Designing a nanobody against a putative ABC transporter ATP-binding protein

A phenylalanine in a loop is the only aromatic residue at this site on a putative ABC transport system ATP-binding protein from Saccharopolyspora. Around it, leucines and prolines mix with charged and polar side chains. All structures and binding effects described here are model predictions, not experimental findings.

Target sequence, possibly one domain of the protein: MSGGIPVSGGAVVSRVTKRFGRPGRETTALDSVDLRIAPGRFTTVIGAANSGKSVLMRCLAGLERPTSGAVFVEGTDLASLGELDLTEFRRERIGMLFQQSNLLPELTALDNVLLPFDIAGTRPDPALLEQVLDVLAVRDLLEQRPTRMSPSERHRIALARILAQQPDIVLADEPMKSLDAVTARHLLRILRRCCTEFGRTVVLFSADSTSAAYSDRIVSLKSGRVTNDQERPADCPCCPDGGVPEIA

Starting nanobody: QVQLQESGGGLVQAGGSLRLSCAASGGTFNSPIMGWFRQAPGKEREFVAASFWNLGSTYYADSVRGRFTISRDNAKNTVYLEMNSLKPEDTAVYYCAAYSPLGDYFFLEEEYGFWGQGTQVTVSS

Folding the sequences together gives this model.
């Protein structure tokens, strides 16, 4: 959609280096990382512990400033933003899904979805909200509290909270960790629907290479460097059920 | 202009209790979310608890759930952290923080715009 999408959609990581620690005792978490994330596509970044994948996600989210290099999200150089503008940009443009769903246990599922709007004193687009609730299949959950919900259900509510805010890009940090294989595949299919149903850019950060089967592009990160970057073949035998998942 | 000052830290034996206070000054205190974070020696600062003014809700890190209670006294512009059944692993500098009104990720320290200077809690075995 040319009229609704910025010319420089997606995200670009340009020669990003990130070091931590004091002079003489620095640890390099990212070492001149180059990465282009296409708008409206599902990219998986595969990396083990200490690969730098969490640091890369934080740089993309504007939660961590690179030591050198630049990060662009939807054409905006994050370094050009002061702290207040960066916080606003993150709120408006970037959704983040973490391993923990971080739902408030005292609130119903619906109240959790509406939480960002209640904090901001605003209201969601009602048509979009209805679509989000339908696609994520959470309508039956709306009056339940998180303690009565499965991990998959909690993640779907967390994702509903994110999508209702209309982010351009969704960054997911190990959201399937501690889920069984069936539940993990269900969540991965939902993340793919964020791209196909809502036109959002999705970046998944995972240590589990089997999760990459659900994405359009696979990037390998090791010791802070991109070691492989390739588009997933459309007809790969190891690919998950990628078509319409249920009976129409 | 919100200024935050923690107090109530100290040395306590394992199994004991402490109550931390965080007084807000420098203007009308109206942050929708107040949080506590802590930093143990050699570790990154981590989320402990958050209190949501308008919702009456609280959220706790798993490591402290059931042992710590966050509360607010809006008349005094003060947030409290009641810490019970303390363990040596709870030893840290505890920071009070006020949430940026534009954020919705209350567990991320980067979403908090105002911070206290911290108070030391030491739990001996």
């Amino acid at each position: 959609m040319s009229g609704g999408i910025p010319v420089s959609g997606g995200a670009v990581v340009s020669r990003v280096t990130k070091r931590f620690g004091r002079p003489g005792r620095e640890t390099t978490a990212l070492d001149s990382v180059d990465l282009r994330i296409a708008p409206g596509r599902f990219t998986t970044v595969i990396g083990a512990a200490n690969s730098g994948k969490s640091v890369l996600m934080r740089c993309l989210a504007g939660l961590e400033r690179p030591t050198s290099g630049a990060v662009f999200v939807e054409g905006t150089d994050l370094a050009s933003l002061g702290e207040l503008d960066l916080t606003e940009f993150r709120r408006e443009r970037i959704g983040m899904l973490f391993q923990q769903s971080n739902l408030l246990p005292e609130l119903t599922a619906l109240d959790n979805v509406l939480l960002p709007f209640d904090i901001a004193g605003t209201r969601p687009d009602p048509a979009l909200l209805e679509q989000v609730l339908d696609v994520l299949a959470v309508r039956d959950l709306l009056e339940q509290r998180p303690t009565r919900m499965s991990p998959s259900e909690r993640h779907r509510i967390a994702l509903a909270r994110i999508l209702a805010q209309q982010p351009d890009i969704v960054l997911a940090d190990e959201p399937m960790k501690s889920l069984d294989a069936v539940t993990a595949r269900h969540l991965l299919r939902i993340l793919r629907r964020c791209c196909t149903e809502f036109g959002r850019t999705v970046v998944l950060f995972s240590a589990d290479s089997t999760s990459a089967a659900y994405s359009d592009r696979i990037v390998s990160l090791k010791s802070g460097r991109v070691t492989n970057d390739q588009e997933r073949p459309a007809d790969c035998p190891c690919c998950p059920d990628g078509g319409v998942p249920e009976i129409a | 202009q919100v200024q935050l000052q923690e107090s109530g830290g100290g040395l306590v034996q394992a199994g004991g209790s402490l109550r931390l206070s965080c007084a807000a000054s420098g203007g009308t205190f109206n942050s929708p979310i107040m949080g506590w974070f802590r930093q143990a020696p050699g570790k990154e600062r981590e989320f402990v608890a958050a209190s949501f003014w308008n919702l009456g809700s609280t959220y706790y890190a798993d490591s402290v759930r059931g042992r710590f209670t966050i509360s607010r006294d809006n008349a005094k512009n003060t947030v409290y952290l009641e810490m019970n059944s303390l363990k040596p692993e709870d030893t840290a500098v505890y920071y009070c923080a006020a949430y940026s009104p534009l954020g919705d990720y209350f567990f991320l320290e980067e979403e908090y715009g105002f911070w206290g200077q911290g108070t030391q809690v030491t739990v001996s075995s």

Numbering runs sequentially along each chain rather than by an antibody scheme. The nanobody, or binder, engages the target through its CDR2 and CDR3 loops. Each variant is built from and compared with the current lead, initially the starting design.

What follows from F to G at binder position 52, in CDR2? The variant comes out far behind in the prediction. F52 rests against target L104, whereas with glycine no reliable binding pose emerges. Removing the ring probably strips away nonpolar contact and may also loosen the loop.

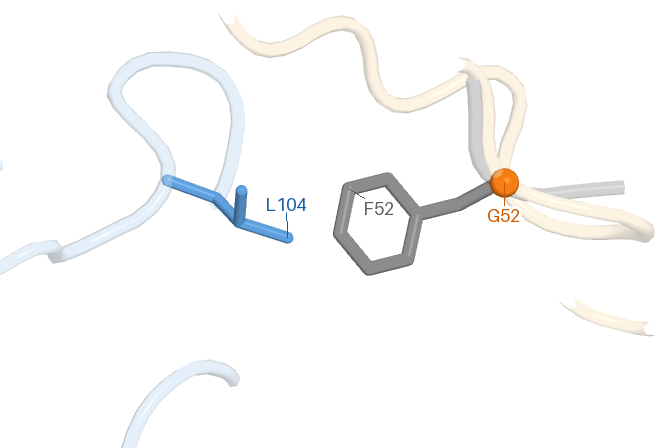
F to G at 52 is overlaid on the earlier pose near target L104, with the old side chain gray, the new orange and target residues blue. In every panel, a dashed line is a polar contact in that particular model; the text follows the consensus of the predictions, so the two can differ.

How does the binder respond to Y to D at position 99 with F to D at position 107, both in CDR3? The prediction puts this pair far behind. Y99 has no lasting target contact, but F107 lies against target F98 and N102. The variant cannot be placed with confidence. A charge beside the target's aromatic ring is a plausible cause, though either replacement could contribute.

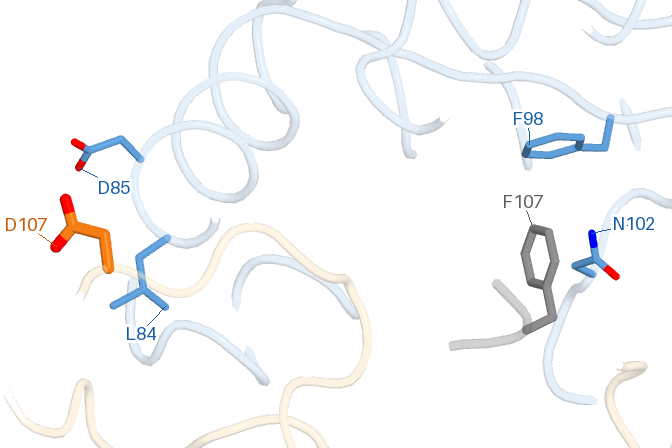
F to D at 107 is overlaid on the earlier pose near target L84, D85, F98 and N102.

What about S to D at position 57 in CDR2, together with D to L at position 104 in CDR3? This variant comes out behind in the prediction. Binder S57 grazes target L104, E106 and L107; aspartate grazes only E106 and L107, and may be repelled by the glutamate. The binder's new leucine keeps the aspartate's contact with target P116 but loses its hydrogen bond to Q165. The two effects cannot be separated.

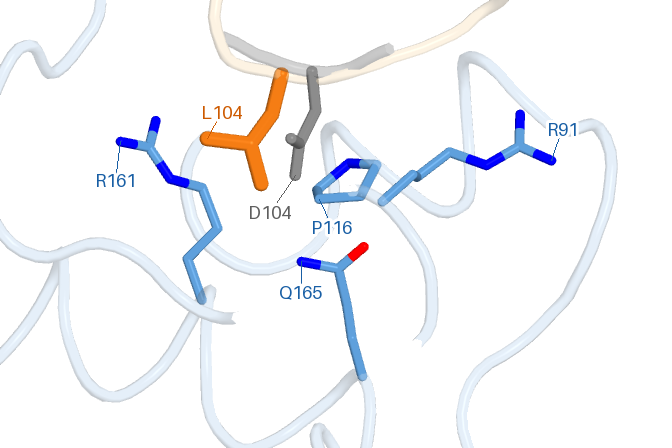
D to L at 104 is shown with target R91, P116, R161 and Q165.

And S to A at position 57 alone? Alanine comes out ahead in the prediction and is carried forward. Where serine only brushes the surface, alanine packs against target L104 and L107, so a methyl group seems to suit these leucines better than a hydroxyl. Binder T58 also gains a backbone hydrogen bond to target E106, and binder F106 reaches target N102.

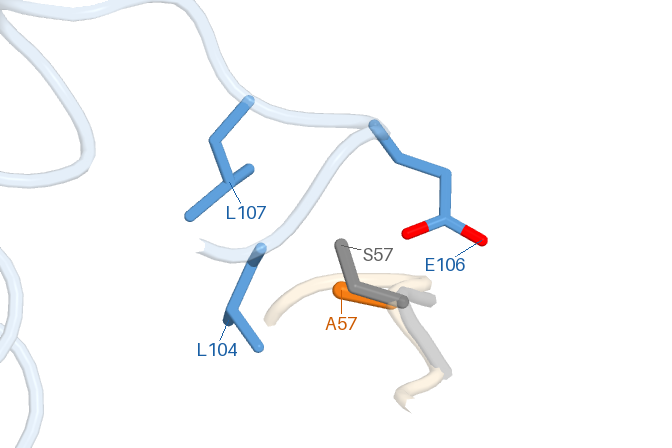
S to A at 57 is shown with target L104, E106 and L107.

What does F to Y at position 106 in CDR3 do? It falls far behind in the prediction. Binder F106 packs against target N102 and L104; tyrosine keeps the leucine contact and hydrogen-bonds to the N102 backbone. Binder P101 and L102 pick up target T87 and I119, but binder T58 loses its backbone bond and Y59 stops packing against target N102 and L103. Accommodating the hydroxyl may disturb the neighboring CDR2 contacts.

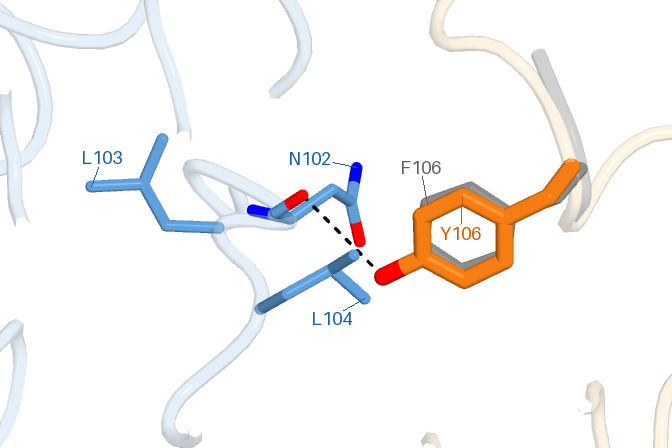
F to Y at 106 is shown with target N102, L103 and L104.

How does F to N at position 107 fare? In the prediction it lands far behind. The binder's ring no longer covers target F98 and N102, and no dependable pose is found. Since asparagine is neutral and the only replacement, losing the large nonpolar side chain appears damaging even without an added charge.

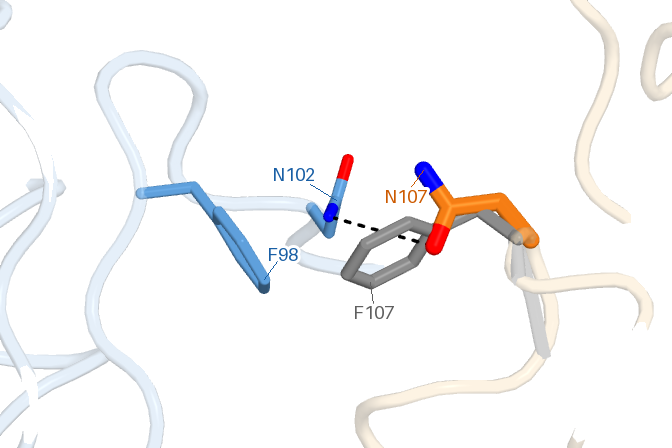
F to N at 107 is overlaid on the earlier pose near target F98 and N102.

What happens with L to G at position 102 and D to V at position 104, both in CDR3? The pair comes out ahead in the prediction and becomes the current lead. Binder L102 only skims target T87 and R91, and glycine similarly skims R91 and I119. Valine gives up the hydrogen bond to target Q165 but packs against L115, P116 and R161, while binder F106 loses target N102. A compact nonpolar group may suit this helical patch, and glycine may relax the loop, but neither can be credited alone.

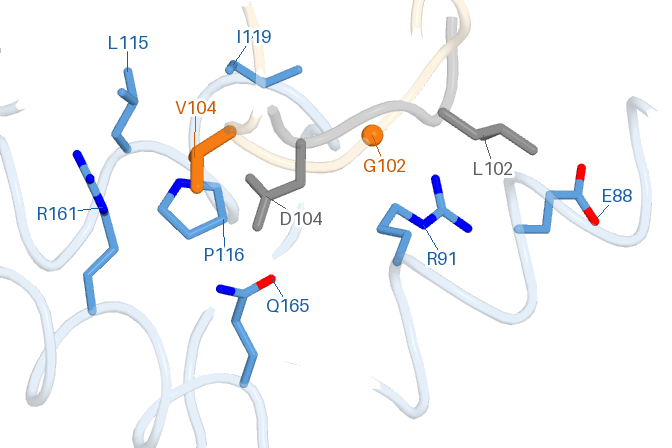
D to V at 104 and L to G at 102 are shown with target E88, R91, L115, P116, I119, R161 and Q165.

Where do F to V at position 52 and F to Y at position 107 leave the design? They leave it behind the current lead in the prediction. Binder F52 now spans target L104, L115 and I119, whereas valine scarcely reaches L104. Tyrosine preserves the contacts with target F98 and N102, and binder L55, A57 and Y99 add contacts. The shrunken side chain at 52 is the likelier cause, although it is not tested alone.

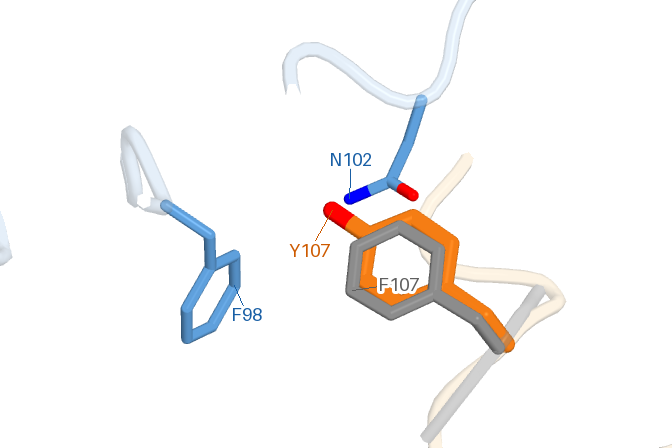
F to Y at 107 is shown with target F98 and N102.

What is the effect of E to H at position 111 in CDR3? The prediction places it far behind. Binder E111 forms a salt bridge with target R90. Histidine hydrogen-bonds to that arginine and packs against T87 and R91, while binder L108 gains target M96. These additions apparently cannot make up for the lost charge pairing.

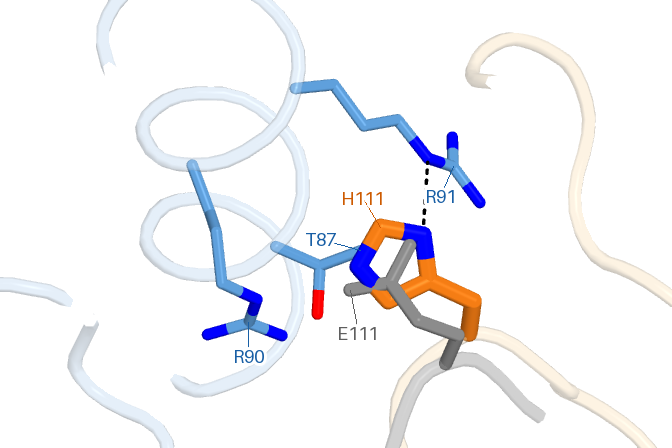
E to H at 111 is shown with target T87, R90 and R91.

How about Y to F at position 99? This variant comes out ahead in the prediction and takes over as the current lead. The tyrosine has no stable contact, and phenylalanine only brushes target I119. Elsewhere, binder V104 trades target L115 and R161 for R91, binder Y105 loses target F98 but hydrogen-bonds to the I94 backbone, and binder F106 regains target N102. The loop may settle differently, but the contacts do not clearly explain the gain.

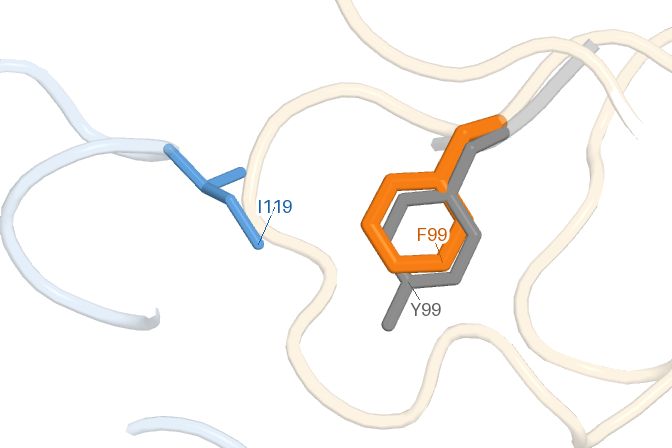
Y to F at 99 is shown with target I119.

What comes of T to R at position 58 in CDR2 with F to M at position 99? The variant comes out about level in the prediction, and the current lead stays. Binder T58 hydrogen-bonds to target E106; arginine makes a backbone hydrogen bond and a salt bridge to it. Methionine loses the light touch on target I119, and binder F106 loses target L115. The effects may cancel, or each may be small.

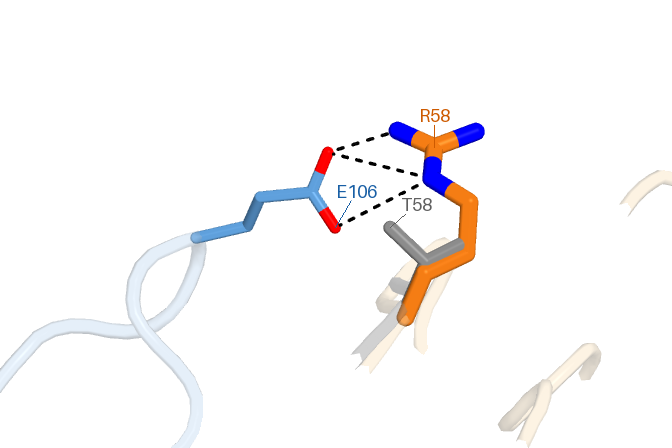
T to R at 58 is shown with target E106.

How do F to L at position 106 and E to W at position 111 perform together? They come out far behind in the prediction. In the current lead, binder F106 contacts target N102, L104 and L115, and E111 pairs with target R90. The variant has no trustworthy pose. Losing the charge fits the histidine result, though the smaller leucine may also contribute.

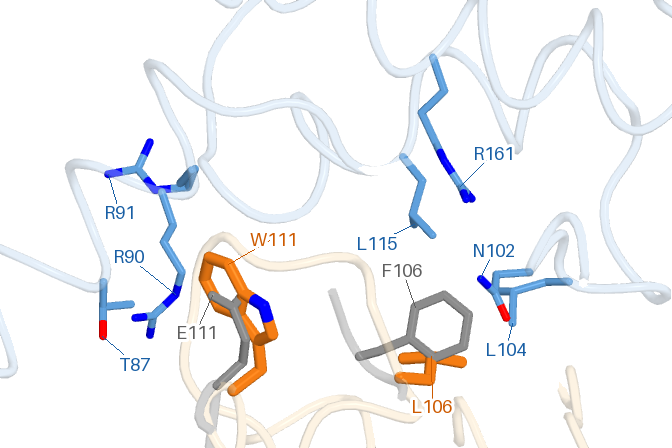
E to W at 111 and F to L at 106 are overlaid on the earlier pose near target T87, R90, R91, N102, L104, L115 and R161.

What does F to D at position 52 bring? The variant ends up far behind in the prediction. Binder F52 sits against target L104 and L115, and aspartate yields no convincing pose. Leucines offer a charge no partner, and the glycine and valine variants also suggest a need for nonpolar bulk here.

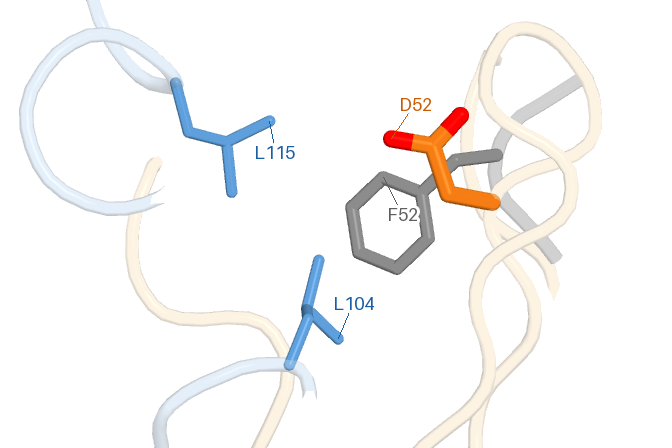
F to D at 52 is overlaid on the earlier pose near target L104 and L115.

What results from E to Y at position 111? Tyrosine comes out behind in the prediction. It exchanges the salt bridge for packing against target R90, R91 and M96. Binder A57 and P101 gain contacts and V104 shifts from target R91 to L115, but binder F52 loses target L115 and Y105 loses its bond to target I94. Again, packing seems an inadequate substitute for the charge.

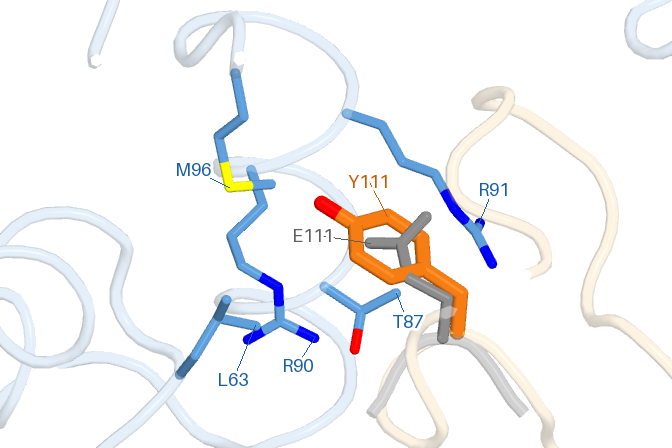
E to Y at 111 is shown with target L63, T87, R90, R91 and M96.

What happens with Y to R at position 105 in CDR3? The prediction leaves it far behind. Binder Y105 packs against target M96 and hydrogen-bonds to the backbone of I94 and M96, in a strand. With arginine the pose is uncertain. A flexible, positive side chain probably cannot reproduce this fit, especially near target R90.

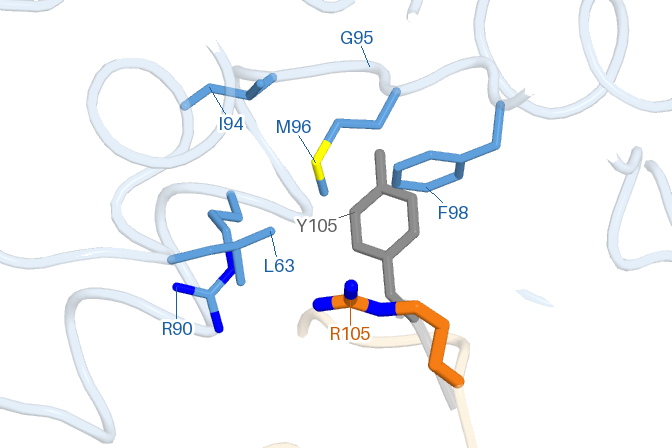
Y to R at 105 is overlaid on the earlier pose near target L63, R90, I94, G95, M96 and F98.

The best design overall carries S to A at 57, Y to F at 99, L to G at 102 and D to V at 104. It comes out far ahead of the start in the prediction, with a confidently modelled interface.

Final nanobody: QVQLQESGGGLVQAGGSLRLSCAASGGTFNSPIMGWFRQAPGKEREFVAASFWNLGATYYADSVRGRFTISRDNAKNTVYLEMNSLKPEDTAVYYCAAFSPGGVYFFLEEEYGFWGQGTQVTVSS

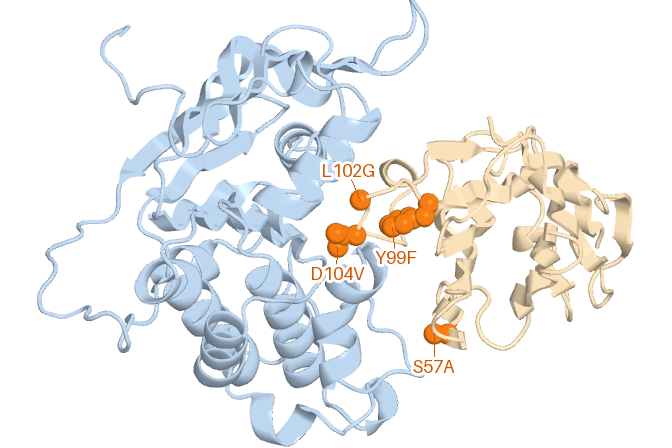
The final complex is shown with the target pale blue, the binder pale orange and side chains that differ from the start as orange spheres.

For this target, the predictions favor an aromatic core on the binder: phenylalanine at 52 and 106 against target L104 and L115, a ring at 107 against target F98, and tyrosine at 105 bonding to the strand backbone. Glutamate is preferred at binder 111, opposite target R90. Binder I33, Y59, L108 and E110, the last paired with target R58, also contribute contacts but are never varied.

Around that core, the predictions favor alanine at 57, phenylalanine over tyrosine at 99, and glycine at 102 combined with valine at 104. They argue against small or charged residues at 52, small polar ones at 107, arginine at 105, an added hydroxyl at 106, and trading the charge at 111 for a ring.